A tryptophan in a surface loop, right beside a phenylalanine, was the most distinctive residue of this site on bacterial alkyl hydroperoxide reductase E.

The target sequence was: MEATTMDRTATLKVGDTAPDFTLPDQSGNKVTLSSFRGKKNVVLVFHPLAFTSVCTVQMPGYSKEKQSFEGLDAQVLGLSVDSAPTHKAWAEHLGGIEYPLLADFWPHGEVAKKYGILRPEGYSERATFVIDKQGIIRHIEVHEIGKVPDRAKLIQILKTLR

The starting minibinder was: RNSAEYLTRLVLEEEDGKLYVRLYRVDVKKYGNDAERSPMDFEVLSERREGDTTYLYLRDKDDGKEYELKITPYDARLTEQ

Modelled complex:
Amino acid sequence: MEATTMDRTATLKVGDTAPDFTLPDQSGNKVTLSSFRGKKNVVLVFHPLAFTSVCTVQMPGYSKEKQSFEGLDAQVLGLSVDSAPTHKAWAEHLGGIEYPLLADFWPHGEVAKKYGILRPEGYSERATFVIDKQGIIRHIEVHEIGKVPDRAKLIQILKTLR
Amino acid sequence: RNSAEYLTRLVLEEEDGKLYVRLYRVDVKKYGNDAERSPMDFEVLSERREGDTTYLYLRDKDDGKEYELKITPYDARLTEQ
């Protein structure tokens, strides 16, 4: 079963302004979503937990395709509830991740909750949001939690944005 | 003692008028389905906040030992009192 393109989550819909946030990346640098307005599209990739099998296959793929995203003026941001040191250890284990892994750690899952994809188990769905340069949500996918997403559709979506 | 283990989430739960925190950890030497260690559970005795830092003062129900959990947006550290 493949990803389901959705019009909305529990709290957001395509066409909404993406809720802003400031979160630490794996190196401790703060990243603010709204800082990309007027500059880049954002591919926001929520994943359940670091150091799990599907996430470990999924997340290096965005690094391998970094030039494709850069050529479409797109910044990839990964998010999970893991602490920043957990993200750092995981990125090193994976051989390096060339985009921010943001810690939605404390308050626990606050950003995932705002995006309507925090699961009762206390981690997020495997979900991808495409946000344009005006901060507007243009695409939502929620993936089966046990399957690695196909990134080809994201590239197609990004090609339609200015 | 300091727990430097890698935390994946801290969950606050209320039960019968008491507040509890559950700490989930991962063993970085293992990954895949068996990486997560059994969670630790504590009763929250009190809370103090300073800026972006939250301190929870905890008791382990099994042995009565008390801990401080220092929490920031980046990580948390558990220290026996």
């Amino acid at each position: 079963m493949e990803a389901t393109t959705m019009d909305r989550t529990a709290t957001l819909k395509v066409g909404d302004t993406a809720p802003d946030f400031t979160l630490p990346d794996q190196s401790g640098n703060k990243v603010t979503l709204s800082s990309f307005r007027g500059k880049k599209n954002v591919v926001l990739v929520f994943h359940p937990l670091a150091f799990t099998s599907v996430c470990t296959v999924q997340m290096p793929g965005y690094s391998k395709e970094k030039q494709s995203f850069e050529g479409l003026d797109a910044q990839v941001l990964g998010l999970s509830v893991d602490s920043a040191p957990t993200h750092k250890a995981w990125a090193e284990h994976l051989g390096g991740i060339e985009y921010p892994l943001l810690a939605d750690f404390w308050p626990h899952g606050e950003v995932a909750k705002k995006y309507g994809i925090l699961r009762p188990e206390g981690y997020s769905e495997r979900a991808t949001f495409v946000i344009d340069k005006q901060g507007i949500i243009r695409h939502i996918e929620v993936h089966e939690i046990g399957k690695v997403p196909d990134r080809a559709k994201l590239i197609q979506i990004l090609k339609t944005l200015r | 003692r300091n727990s430097a283990e890698y935390l994946t989430r801290l969950v606050l739960e209320e039960e019968d008028g008491k507040l509890y925190v559950r700490l989930y950890r991962v063993d970085v030497k293992k990954y895949g389905n068996d990486a997560e260690r059994s969670p630790m559970d504590f009763e929250v005795l009190s809370e103090r906040r300073e800026g972006d830092t939250t301190y929870l003062y905890l008791r382990d129900k099994d042995d009565g030992k008390e801990y401080e959990l220092k929490i920031t947006p980046y990580d948390a550290r558990l220290t026996e009192q």

Every structure and binding effect here was computed, and none was measured. All mutations were in the binder, and each mutant was compared with the working design, the best up to that point.

## Mutant 1

Leucine 7 to isoleucine, threonine 8 to isoleucine and alanine 76 to serine were predicted to destabilize the complex severely. On the binder's first strand, Leu7 had packed against target Phe105 and made backbone hydrogen bonds to Ser83 and Thr86. Ile7 kept none of this, although Ile8 took over a bond to Ser83. Ser76 still met Phe105.

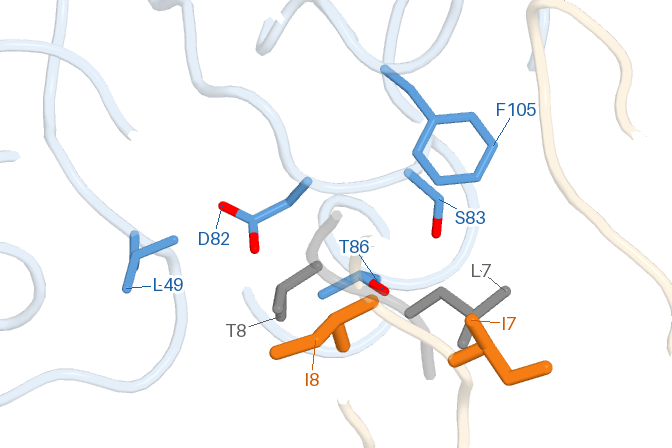
Leucine 7 and threonine 8 to isoleucine near Asp82, Ser83, Thr86 and Phe105, with old side chains gray, new ones orange and target residues blue. These views use one predicted model apiece and draw its polar contacts as dashes; the text counts only contacts that most of the models share.

## Mutant 2

With tyrosine 6 to glutamate, leucine 7 to alanine and aspartate 75 to glutamate, predicted affinity fell sharply. Tyr6 had covered Pro85 and Ala89 on a target helix, whereas Glu6 found no lasting partner, and Ala7 only brushed Thr86. Losing two large packing groups probably mattered.

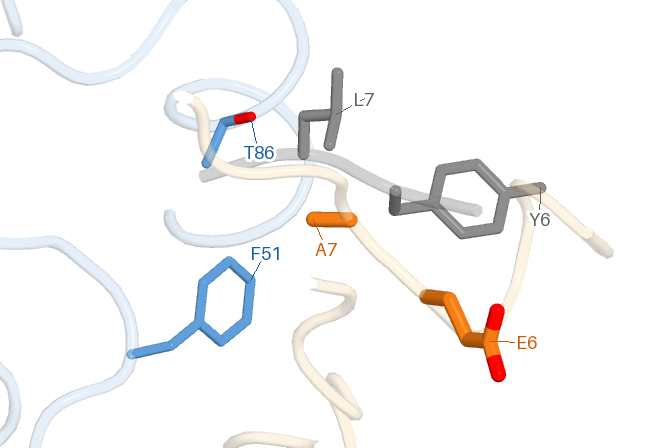
Leucine 7 to alanine and tyrosine 6 to glutamate near target Phe51 and Thr86, with the old binder overlaid on the new pose.

## Mutant 3

Threonine 54 to leucine, tyrosine 74 to isoleucine and aspartate 75 to valine were computed to be very unfavorable. Leu54 gained packing on target Trp106, Val75 stayed on Pro85, and Ile74, in a loop, lost only Gly28. These modest changes did not explain so large an effect.

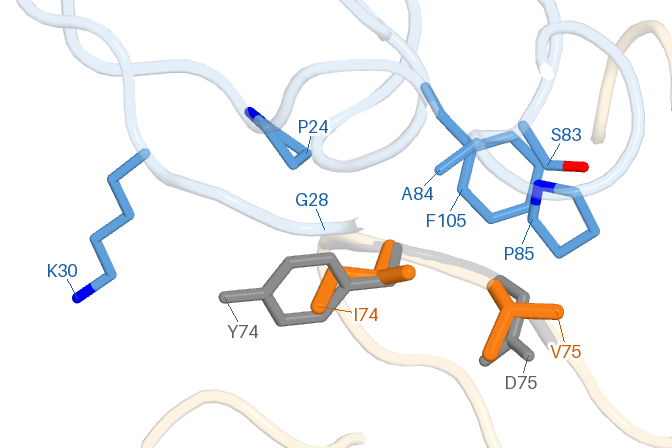
Tyrosine 74 to isoleucine and aspartate 75 to valine near target Pro24, Gly28, Ala84 and Pro85.

## Mutant 4

Threonine 8 to leucine, alone, had a strongly negative predicted effect. Thr8 had rested against target Asp82. Leu8 reached Phe51 and Thr86 instead, while the binder's Leu7 let go of Phe105 and Arg9 left His108. A larger, purely nonpolar side chain may have been a poor fit beside the aspartate.

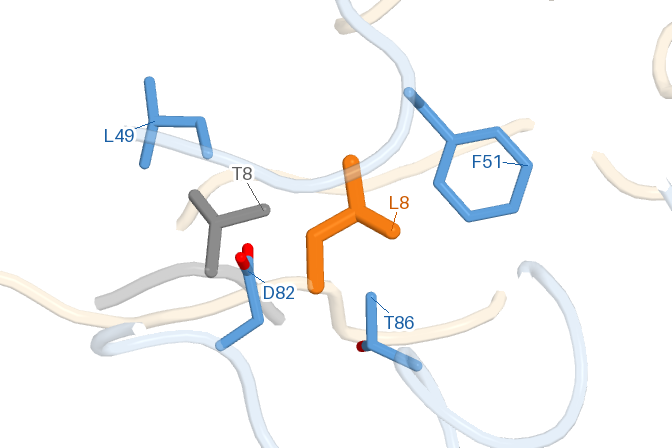
Threonine 8 to leucine near target Phe51, Asp82 and Thr86.

## Mutant 5

Leucine 10 to glutamate, tyrosine 31 to asparagine and threonine 72 to valine were predicted to be very harmful. Leu10 had lain on target Phe105 and Trp106, and Tyr31 had hydrogen-bonded to His93. A carboxylate would suit those two aromatic rings poorly, but the mutant could not be placed reliably, so its contacts remained unknown.

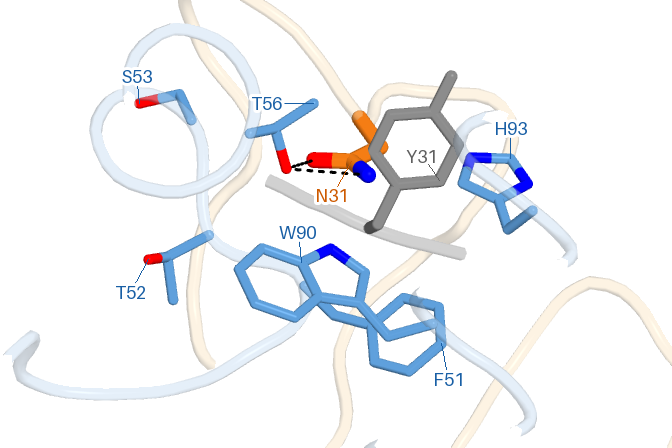
Tyrosine 31 to asparagine near target Phe51, Thr56 and His93.

## Mutant 6

Predicted affinity decreased with leucine 7 to isoleucine, alanine 35 to valine and isoleucine 71 to glycine. Ile7 held on to target Phe105 this time, but Val35 lost a faint contact with Phe51. Gly71, having no side chain, gave up the packing on Trp106, a plausible cost. The starting sequence was still the working design.

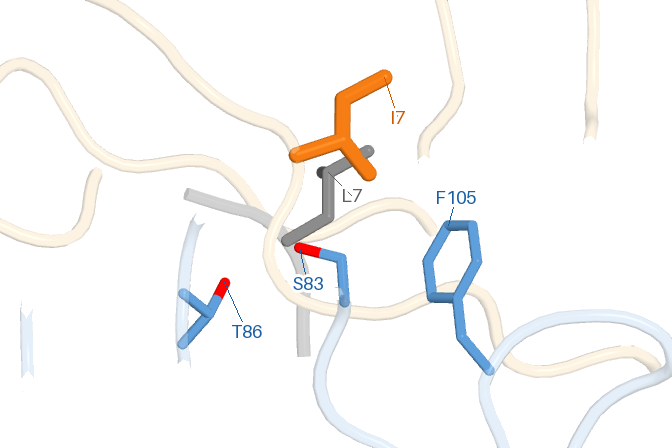
Leucine 7 to isoleucine near target Ser83, Thr86 and Phe105.

## Mutant 7

Leucine 23 to isoleucine, alanine 35 to proline and aspartate 75 to glycine were predicted to stabilize the complex, and all were carried forward. Pro35, in a binder loop, packed against target Phe51, which alanine had only grazed. Proline rings often sit well on aromatic faces, though this mutation was not isolated. Gly75 left Pro85, and position 23 stayed outside the interface.

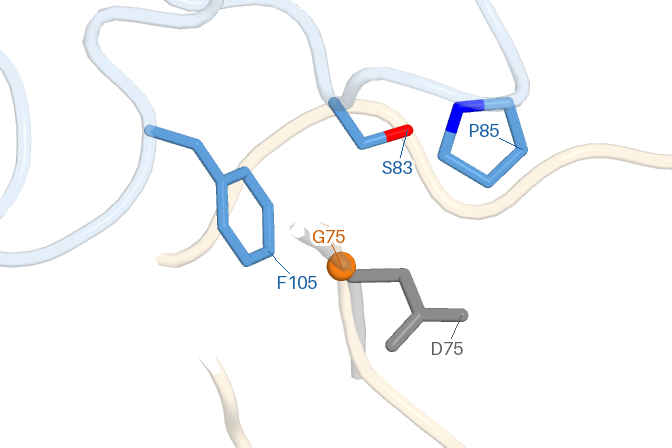
Aspartate 75 to glycine near target Ser83, Pro85 and Phe105.

## Mutant 8

For arginine 9 to glutamine, leucine 12 to glutamate and tyrosine 74 to lysine, the predicted effect was large and negative. Gln9 kept target Leu49 and Val81 but lost His108, and Glu12 put a charge against Trp106. Lys74 lost the tyrosine's packing and its backbone bond to Ala84.

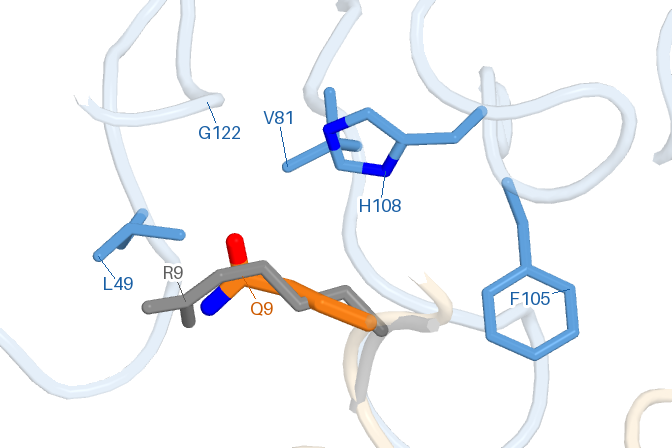
Arginine 9 to glutamine near target Leu49, Val81 and His108.

## Mutant 9

Leucine 10 to lysine, isoleucine 71 to valine and tyrosine 74 to phenylalanine were computed to be highly unfavorable. The binder shifted, Lys10 lost leucine's hold on target Phe105, Trp106 and His108, and Val71 and Phe74 made only glancing contact. Stripping nonpolar cover from the aromatic pair was a likely contributor.

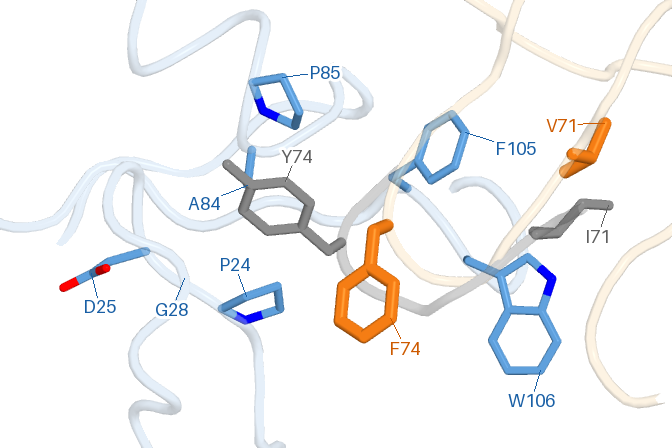
Tyrosine 74 to phenylalanine and isoleucine 71 to valine near target Ala84, Pro85, Phe105 and Trp106.

## Mutant 10

Glutamate 14 to glycine, alone, was predicted to be harmful. Neither residue had a steady target contact, yet the binder's Thr8 lost Thr86, and Leu10 lost its backbone bond to His108. The effect was presumably indirect, perhaps through a more flexible first strand.

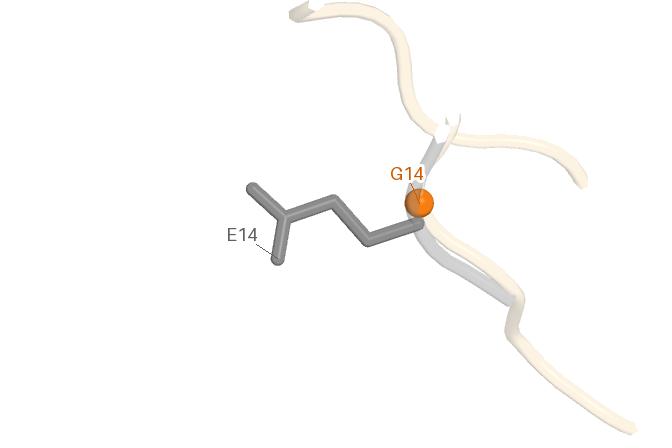
Glutamate 14 to glycine, with no target residue close enough to draw.

## Mutant 11

Arginine 9 to proline, glutamate 14 to glycine and proline 39 to phenylalanine increased predicted affinity, giving a new working design. The binder settled into a different pose. Pro9 packed on target Phe105 as Leu7 released it, Phe39 reached Leu49 from the third strand, and Thr8 hydrogen-bonded to Asp82. Since Gly14 alone had been computed to be unfavorable, the gain probably came from the other mutations or the combination.

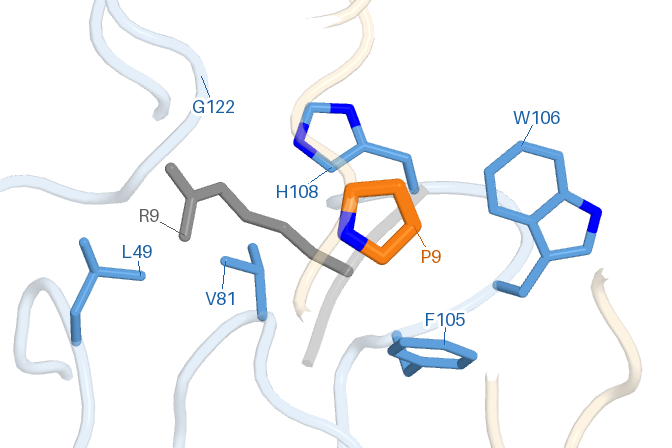
Arginine 9 to proline near target Leu49, Val81, Phe105 and Trp106.

## Mutant 12

Proline 35 to alanine, isoleucine 71 to glutamate and alanine 76 to valine were predicted to destabilize the complex greatly. Ala35 kept target Phe51 but lost His93. Ile71 had packed on both Phe105 and Trp106, whereas Glu71 scarcely reached the tryptophan. Val76 gained Phe105, apparently too little to compensate.

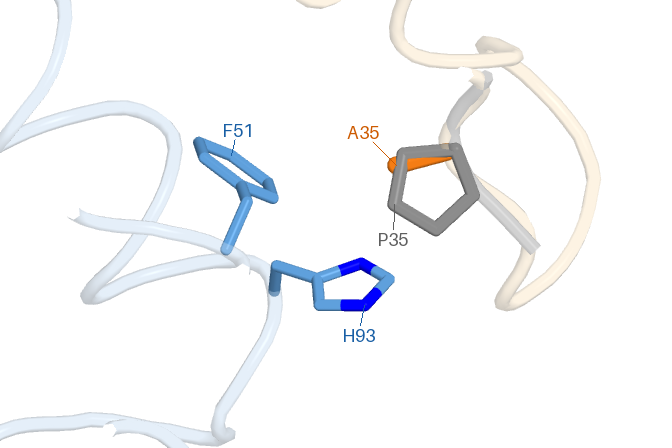
Proline 35 to alanine near target Phe51 and His93.

## Mutant 13

Valine 11 to isoleucine, leucine 12 to phenylalanine and tyrosine 24 to phenylalanine were predicted to be harmless but no real help, and were not kept. Ile11 still packed on target Trp106 and His108, while Phe12 drew back from Glu121. Lacking a hydroxyl, Phe24 lost the bond to the Ala50 backbone but added packing on Thr52. Gains and losses may have cancelled.

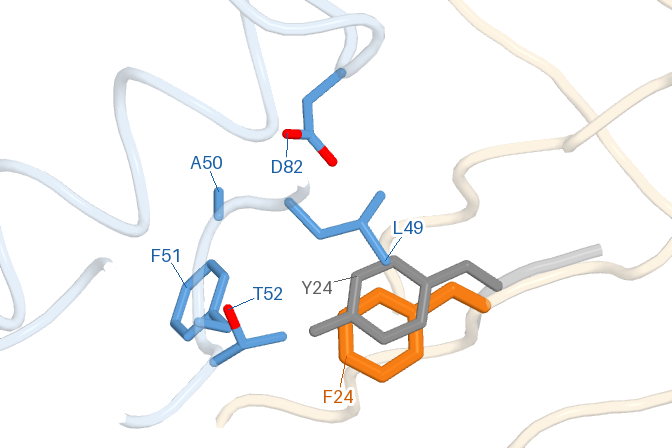
Tyrosine 24 to phenylalanine near target Leu49, Ala50 and Thr52.

## Mutant 14

Glycine 75 to asparagine, alone, was computed to be favorable and entered the working design. On the sixth strand, glycine had skimmed target Ser83 and Phe105, and asparagine skimmed only Phe105. Contacts did not explain the gain, though a less flexible backbone might have contributed.

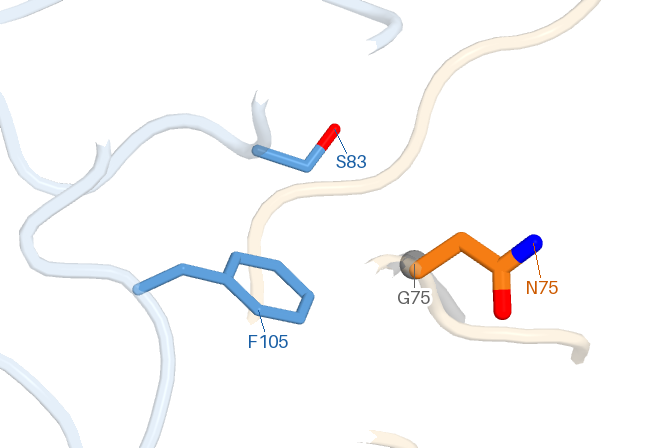
Glycine 75 to asparagine near target Ser83 and Phe105.

## Mutant 15

Leucine 10 to methionine, arginine 37 to glutamine and alanine 76 to arginine lowered predicted affinity steeply. Yet Met10 added target Val81, His108 and Tyr123 to leucine's contact with Gly122, Gln37 preserved the bond to the Phe51 backbone, and Arg76 packed on Phe105. The contacts offered no explanation, showing that more touching need not mean better predicted binding.

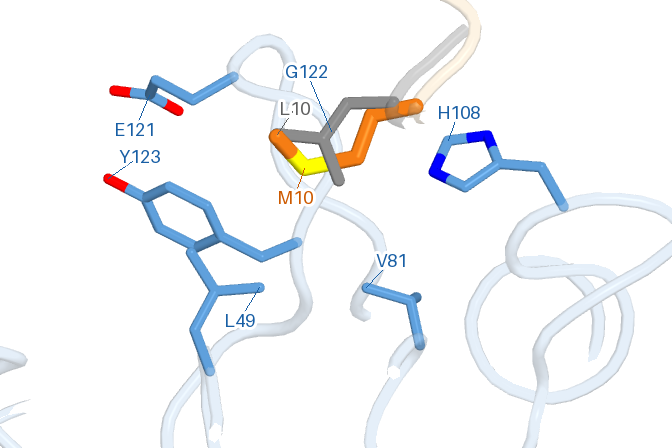
Leucine 10 to methionine near target Val81, His108, Gly122 and Tyr123.

## Mutant 16

The predicted effect of valine 11 to tyrosine, proline 35 to lysine and arginine 37 to leucine was negative. Tyr11 preserved valine's contacts with target Trp106 and His108. However, Lys35 left Phe51 and His93, and Leu37, whose side chain could not hydrogen-bond, traded Phe51 for Thr52. The weaker hold on Phe51 was a likely cause.

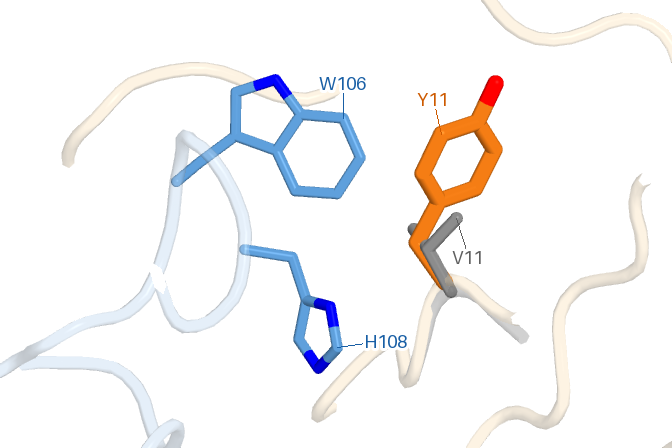
Valine 11 to tyrosine near target Trp106 and His108.

## What the target wanted

Mutant 14 was the best overall, with a confidently modelled interface and far better predicted binding than the start.

Its sequence was: RNSAEYLTPLVLEGEDGKLYVRIYRVDVKKYGNDPERSFMDFEVLSERREGDTTYLYLRDKDDGKEYELKITPYNARLTEQ

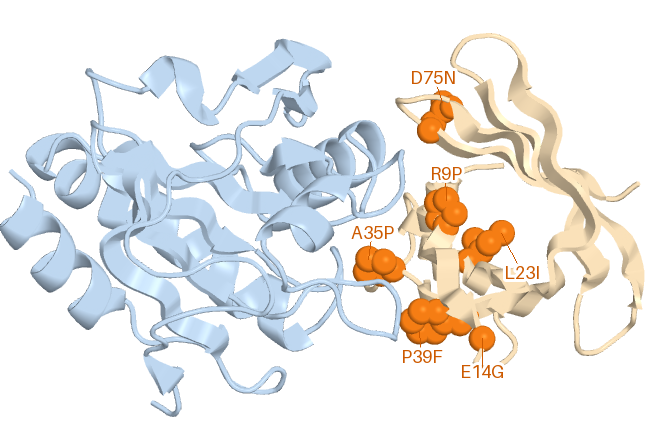
The final complex, with the target pale blue, the binder pale orange and side chains that differ from the start as orange spheres.

The predictions favored nonpolar cover for the target's exposed rings. Binder Pro9 and Ile71 lay on Phe105 and Trp106, with Val11 and the hydrogen-bonding Thr54 also on the tryptophan. Val26, Val28 and Pro35 surrounded target Phe51, while the binder's aromatic Tyr24 and Phe39 covered Leu49, and Tyr6 covered the helix at Pro85.

The favored polar contacts were a small hydroxyl side chain at binder position 8 for target Asp82, a donor at 37 for the Phe51 backbone, and the backbone of 11 for His108. Asparagine was preferred to glycine at 75.

The predictions argued against leucine at position 8 and, less certainly because the mutations came in groups, against charge at 6, 10 or 71, shrinking Ile71, and replacing Pro35.